# Reading side chains at a minibinder interface

The target is an EGF-like domain-containing protein from Scleractinia.

Target sequence: MKTFVSVCVLLCLVPEFHAAPKLTCIRSLKCPVMHQGCYVVDGLCRCDQALCCNNPFNYSTLESCLADNALQLEDPCKDDPCKNNGYCVQLMGQSSYRCDCYGTGYFGPHCHKKCPKDARKEIYSLKGQTEEHARSRKRYLMACL

Starting binder: GVPFRVVVERLGENRFRVTVYYEDGSKYEFIAEAGETKEIPLPDGRDIKALFILESQLDGMNPKSNYIIVVFLDENNRIIETFRIKLK

Co-folded model of the target and the binder:
């Protein structure tokens, strides 16, 4: 199968990466074989173990899966979503990003909010609160320490 | 808590000082090499694994890439999260 390479059917000038298909696991007590490998779901590599008569995985290593698939995903950091010199970290498993606001003087999901004068005091005042808003604010305020 | 924030400092061609931060504010610092799998303690006493991949070393990738891919795996080798981090 070769694939076809950098020169494609007449109409394609750039090789395309494509996701490997997910294989069906054939389960039977007669062949309890443990397989380890990786496959692609929604453009994302997943690695797992499975007891199957067949090998359901398209890749034996995560490295080969990533080389074929994950680096073709749109980079959510390309539009500079983190403000005030926040550092954008790509979360490849979710096709999303997280802003690292440490050292910027800002916090929040996009480093847009100015750190309070005494962030430790505010974090302490949120201690023990279980509401999602309070836990999320406490987590973001850690960048102000 | 799984790792929330990952900071990577390059020490050499394939060596890195890595600091993982957890949501409770605790951290764990270690030295890792490209291609290495490290066991990483969680605050609750469980261990997970971290795999370090230099993007420049992947087949078909830009050999001048300055990104590192950090993959966290559970005990069954299921991916918990994958960070793509630009090296400074």
């Amino acid at each position: 199968m070769k694939t076809f390479v950098s020169v494609c059917v007449l109409l394609c000038l750039v090789p395309e990466f494509h996701a490997a298909p997910k294989l069906t696991c054939i389960r039977s007590l007669k062949c309890p074989v443990m397989h380890q490998g990786c496959y692609v779901v929604d453009g994302l590599c997943r690695c797992d173990q499975a007891l199957c008569c067949n090998n359901p995985f398209n890749y034996s290593t995560l490295e080969s899966c990533l080389a074929d698939n994950a680096l073709q995903l749109e980079d959510p950091c390309k539009d500079d979503p983190c403000k005030n010199n926040g550092y954008c970290v790509q979360l490849m498993g979710q096709s999303s990003y997280r802003c690292d606001c440490y050292g910027t003087g800002y916090f929040g999901p996009h480093c847009h909010k100015k750190c309070p004068k005494d962030a430790r005091k505010e974090i302490y005042s949120l201690k023990g609160q279980t509401e999602e808003h309070a836990r999320s604010r406490k987590r973001y305020l850690m960048a102000c320490l | 808590g799984v790792p929330f924030r990952v900071v990577v400092e390059r020490l050499g061609e394939n060596r890195f000082r890595v600091t993982v931060y957890y949501e409770d504010g605790s951290k764990y610092e270690f030295i890792a090499e490209a291609g290495e799998t490290k066991e990483i303690p969680l605050p609750d006493g469980r261990d997970i694994k971290a795999l370090f991949i230099l993007e420049s070393q992947l087949d078909g990738m830009n050999p001048k890439s300055n990104y590192i891919i950090v993959v966290f795996l559970d005990e069954n080798n299921r991916i918990i999260e994958t960070f793509r981090i630009k090296l400074k």

All structures and binding effects here are computed predictions, not laboratory measurements.

## 1. R5→L and R78→W

Problem: Would ordering R5→L with R78→W give me a better binder than the starting baseline?

Solution: No, a far worse one is predicted. Binder R5 and R78 form salt bridges with target D100 and D48, respectively, while the variant has no reliable placement. Losing those charge pairs may be responsible, though neither replacement is tested alone.

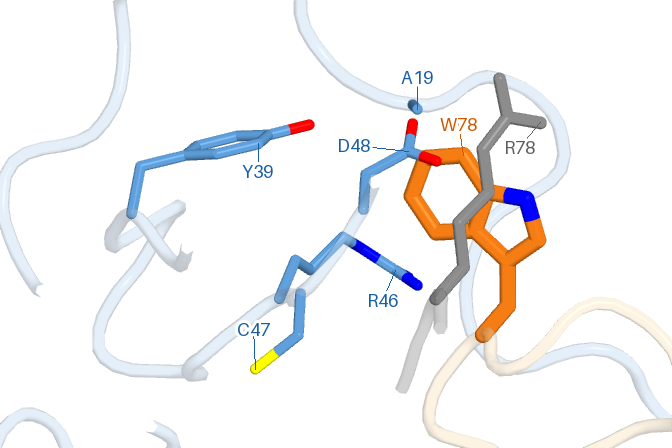
R78→W, with the old side chain gray, the new one orange, and target residues including R46 and D48 blue. Only one of the repeated predictions is pictured each time, with dashes for its possible hydrogen bonds; the text goes by what most predictions agree on, which may be fewer bonds.

## 2. I85→V

Problem: Judge the I85→V variant: does predicted binding drop?

Solution: Yes, it drops. Isoleucine grazes target Y87 and V89, whereas the shorter valine reaches only Y87. Binder R84 also loses its salt bridge to target D75, suggesting that even light contact helps seat this strand.

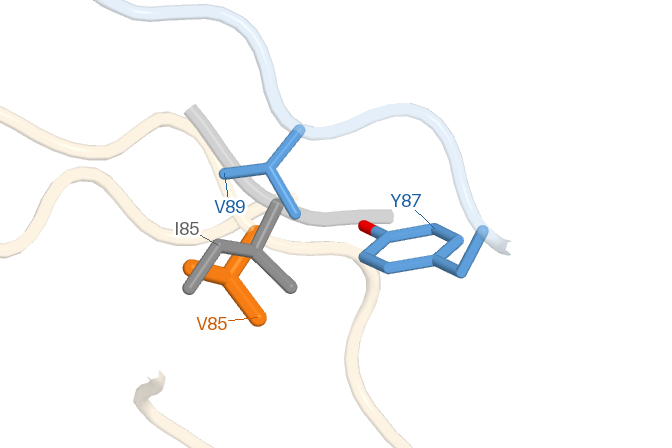
I85→V beside target Y87 and V89.

## 3. R78→E and E81→R

Problem: Weaker or stronger: the binder with R78→E and E81→R?

Solution: Weaker, by prediction. Binder position 78 loses its salt bridge to target D48, which glutamate might repel. Position 81 still touches target L91 but gives up hydrogen bonds to G93 and Q94. The binder also shifts, and either charge reversal could be responsible.

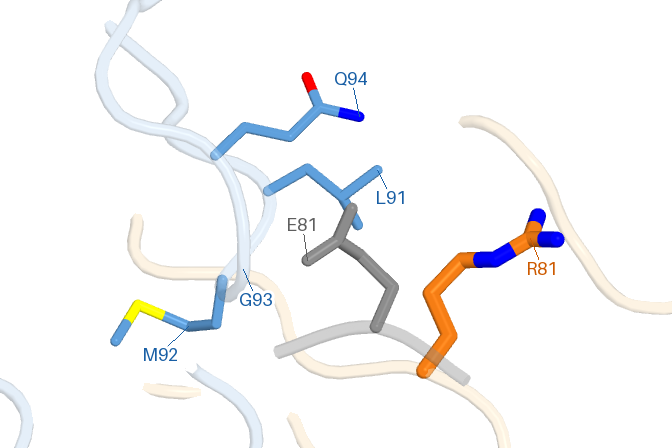
E81→R near target L91, G93 and Q94.

## 4. R84→H

Problem: Would leaving R84→H off the panel mean missing a better binder?

Solution: No, predicted binding declines sharply. Arginine forms a salt bridge with target D75 and hydrogen-bonds to Q90 through both side chain and backbone. Histidine, shorter and mostly neutral, probably cannot replace those side-chain interactions, and no convincing complex emerges.

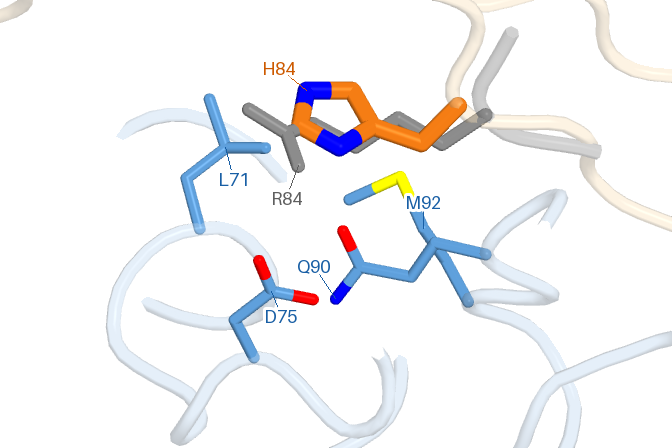
R84→H with target D75, Q90 and M92.

## 5. F4→D and E55→K

Problem: Do F4→D and E55→K undermine what the baseline does well?

Solution: Yes, they severely undermine predicted binding. Binder F4 rests against target R98 and R139, and binder E55 against target L71. The variant's position is uncertain, so lost aromatic packing is only one possible cause.

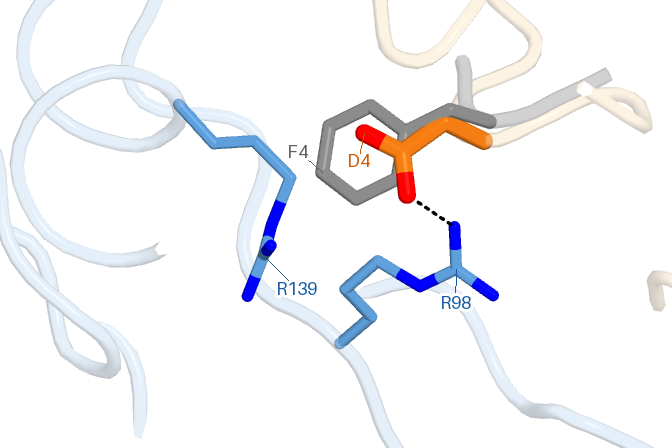
F4→D beside target R98 and R139.

## 6. I79→D

Problem: Would ordering I79→D give me a better binder?

Solution: No, expect a much worse one. Aspartate gains a salt bridge with target R46 but abandons isoleucine's packing against C47 and L62. Binder R84 also loses its bridge to target D75. A new charge pair apparently cannot pay for the lost hydrophobic contact.

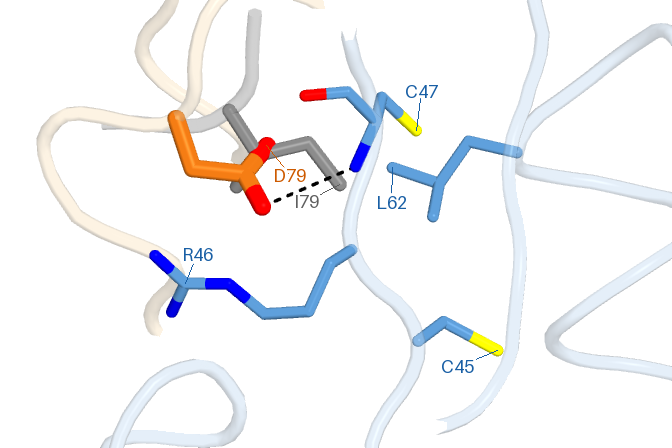
I79→D among target R46, C47 and L62.

## 7. D59→F

Problem: Judge the D59→F variant: does predicted binding drop?

Solution: No, it holds about steady. Both side chains merely brush target A67 from a binder loop, so the ring seems to find little to grip. The baseline stays unchanged.

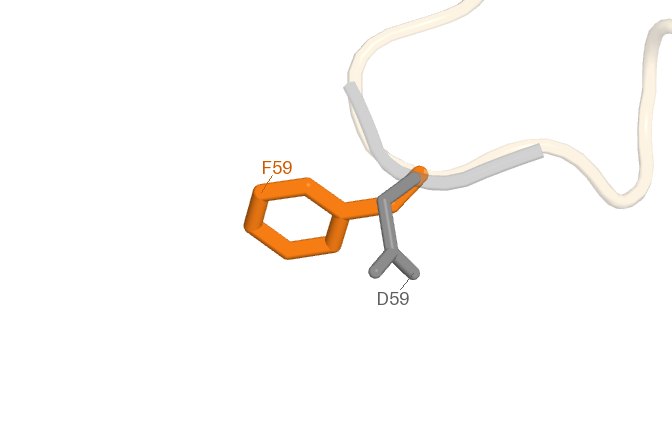
D59→F, with no target residue close enough to draw.

## 8. D59→P

Problem: Weaker or stronger: the binder with D59→P?

Solution: Stronger in the prediction, making this the new baseline. Proline, like aspartate, only skims target A67, so contacts do not explain the gain. Its ring restricts the backbone and may steady the loop in a way phenylalanine cannot.

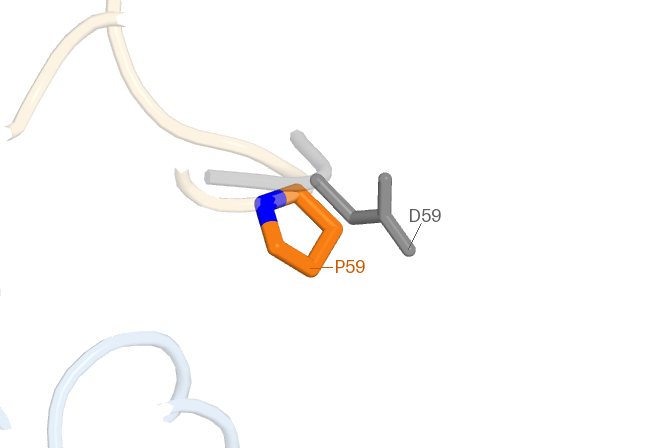
D59→P, with no target residue within drawing range.

## 9. V71→R

Problem: If I skip V71→R, do I miss a better binder?

Solution: No, computed binding falls steeply. Valine sits against L62 on a target helix, while the arginine variant finds no dependable fit. A long, charged side chain probably suits this hydrophobic spot poorly.

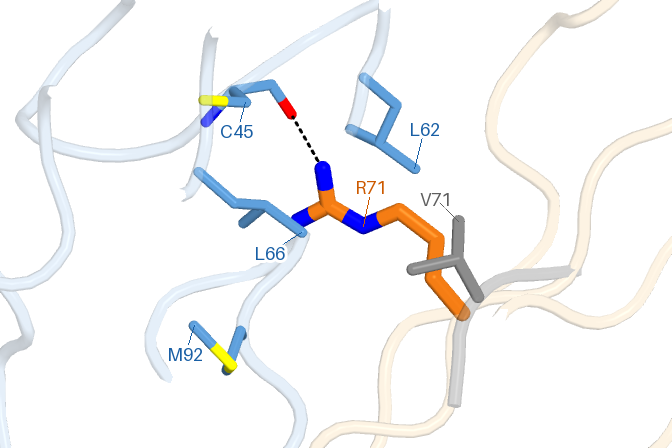
V71→R near target L62, L66 and M92.

## 10. M61→G and T82→N

Problem: Do M61→G and T82→N undermine the baseline?

Solution: Yes, predicted binding suffers greatly, with no clear docking arrangement. Binder M61 covers target A67 and L71, while binder T82 pairs backbones with target M92. Glycine removes a side chain and asparagine favors strands less than threonine, so either could contribute.

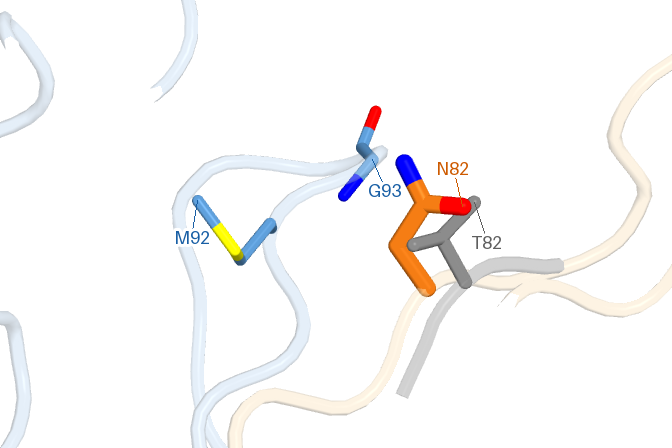
T82→N beside target M92 and G93.

## 11. E23→Y and I69→L

Problem: Would ordering E23→Y with I69→L get me a better binder?

Solution: No, a worse one is predicted. Binder position 23 keeps touching target R139, but binder F4 loses that contact. Position 69 switches from target M92 to L71. Either rearrangement might account for the decline.

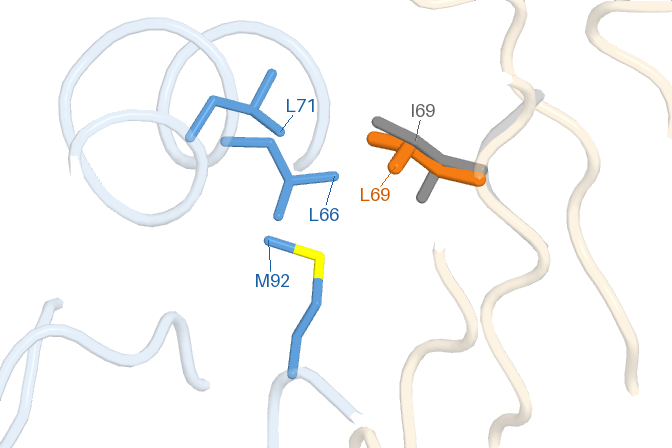
I69→L among target L66, L71 and M92.

## 12. R84→Y and K86→F

Problem: Judge R84→Y with K86→F: does predicted binding drop?

Solution: Yes, it plunges, and the binder cannot be placed reliably. Tyrosine cannot reproduce arginine's salt bridge to target D75, while phenylalanine replaces a lysine lying against target Y87. Aromatic rings may be poor substitutes for these flexible, positive side chains.

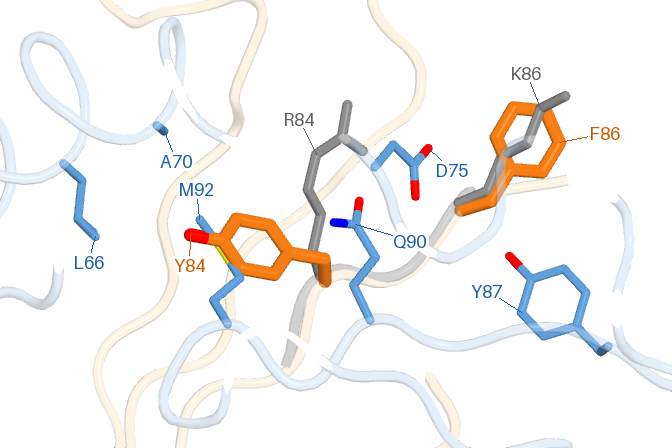
R84→Y and K86→F laid onto the baseline's pose, near target D75, Y87 and Q90.

## 13. I69→N

Problem: Weaker or stronger: the binder with I69→N?

Solution: Far weaker, as modelled. Isoleucine presses against target M92, whereas asparagine only grazes L66. The bridge from binder R84 to target D75 also disappears. The milder loss in the leucine-containing variant 11 fits a preference for hydrophobic side chains here.

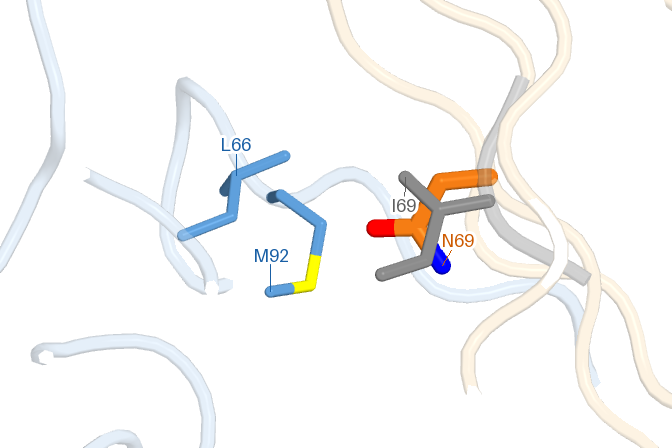
I69→N with target L66 and M92.

## 14. N76→V and N77→Y

Problem: Would omitting the variant with N76→V and N77→Y cost me a better binder?

Solution: No, predicted binding is about the same, and the baseline stands. The asparagines touch the target only lightly, while valine settles against target Q49 and tyrosine against Q36. Extra contact with these polar residues appears to add little.

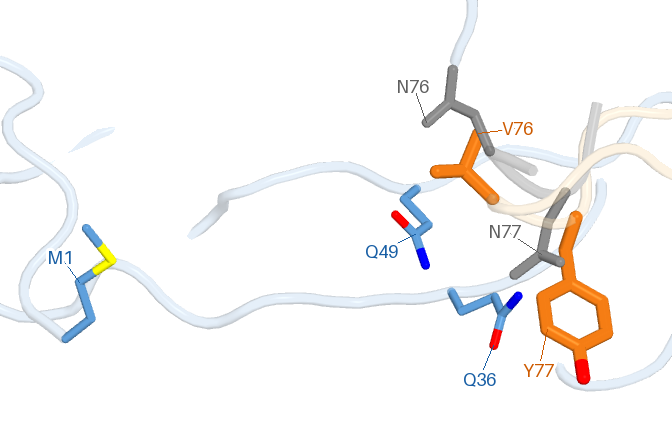
N76→V and N77→Y near target Q36 and Q49.

## 15. K86→Y

Problem: Does K86→Y undermine what the baseline does well?

Solution: Yes, expected binding is far weaker, with no trustworthy placement. Binder K86 lies against target Y87 and hydrogen-bonds to it through its own backbone. Since binder R84 is retained this time, lysine's charge or flexibility seems to matter independently.

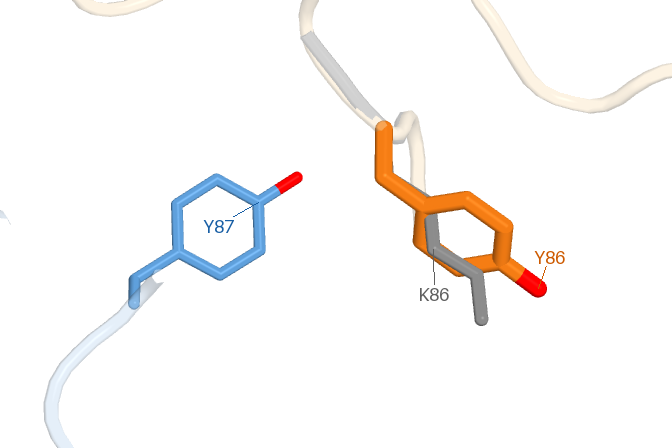
K86→Y laid onto the baseline's pose beside target Y87.

## 16. L73→Y and F83→L

Problem: Would ordering L73→Y with F83→L give me a better binder?

Solution: Yes, a better one is predicted, and both replacements join the baseline. Binder Y73 brushes target L62, where leucine made no lasting contact. Binder L83 keeps phenylalanine's packing against target V89 but not L91.

The binder also shifts: its R5 meets target R98 and its Y21 meets target Y102. Meanwhile, binder F4 loses its hydrogen bond to target R98 and contact with R139, and binder I53 leaves target E63. This reseating may explain the gain, which belongs to the pair.

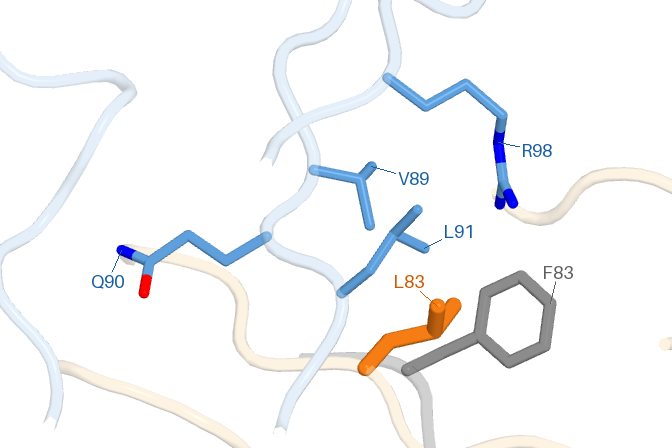
F83→L near target V89, L91 and R98.

## 17. L58→R

Problem: Judge the L58→R variant: does predicted binding drop?

Solution: Yes, steeply. Leucine nestles against E63, L66 and A67 on the target helix. Arginine hardly reaches E63 despite their opposite charges, and the binder moves, losing its recent R5 and Y21 contacts. Compact hydrophobic packing seems more valuable here than charge.

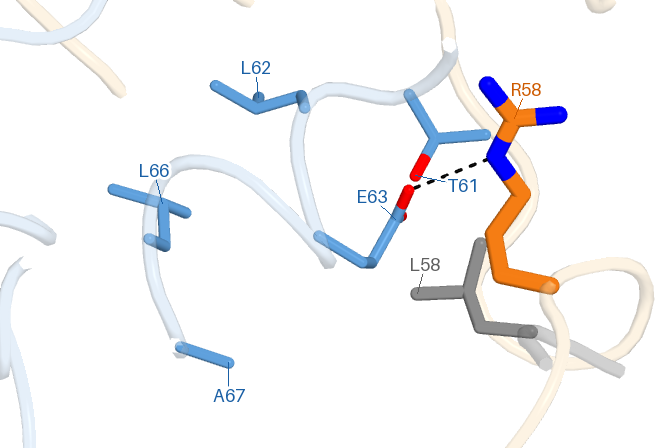
L58→R beside target E63, L66 and A67.

## 18. L58→Y and I85→E

Problem: Weaker or stronger: the binder with L58→Y and I85→E?

Solution: Much weaker, by prediction, with no settled complex. Tyrosine may crowd the target helix where leucine fits. Glutamate puts charge where binder I85 now rests against target Y87 and V89. The two effects cannot be separated.

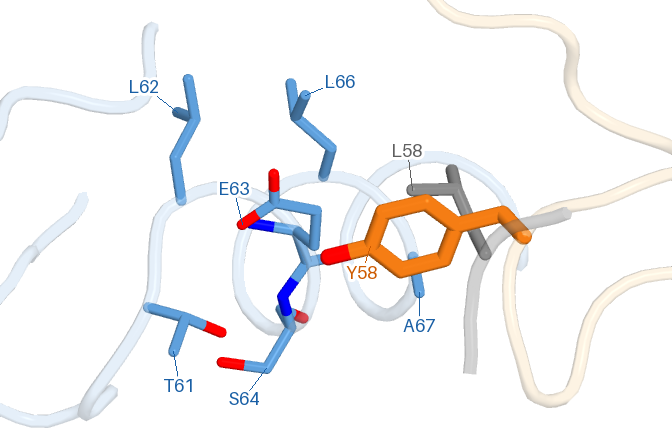
L58→Y laid onto the baseline's pose near target E63, L66 and A67.

## 19. V7→K

Problem: Would leaving V7→K off the panel mean missing a better binder?

Solution: Yes, it is predicted to bind better and becomes the baseline. Lysine retains valine's contact with target Y87, plausibly through its hydrocarbon stem. Elsewhere, the backbone of binder D24 gains a hydrogen bond to target R120, so the benefit may be indirect.

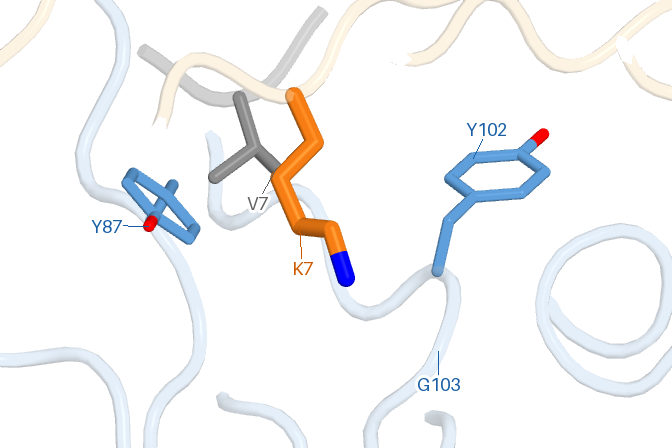
V7→K with target Y87, Y102 and G103.

## What this target wants

The best design in the series carries V7→K, D59→P, L73→Y and F83→L. It is predicted to bind far better than the start, through a confidently modelled interface.

Final binder: GVPFRVKVERLGENRFRVTVYYEDGSKYEFIAEAGETKEIPLPDGRDIKALFILESQLPGMNPKSNYIIVVFYDENNRIIETLRIKLK

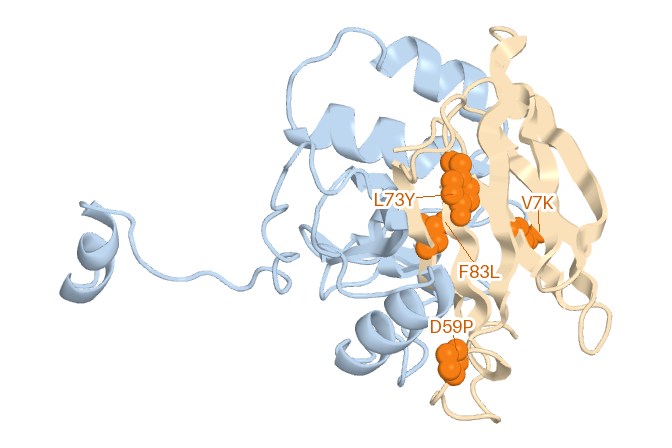
The final complex, with the target pale blue, the binder pale orange and side chains that differ from the start as orange spheres.

The predictions favor a binder strand whose T82, R84 and K86 pair backbones with target M92, Q90 and C88, respectively. They also favor long, positive side chains facing acidic residues: binder R84, K86 and R5 bridge to target D75, D80 and D100.

Hydrophobic packing supports that strand. Binder L58, M61, I69, V71 and I79 cover the target's helical face from L62 to L71, while binder L83 and I85 meet target V89. Proline at binder position 59 and lysine at 7 are each favored, and Y73 and L83 are favored together.

The predictions argue against charged or polar replacements at binder positions 58, 69, 71 and 79, shortening I85, and aromatic rings at 84 or 86.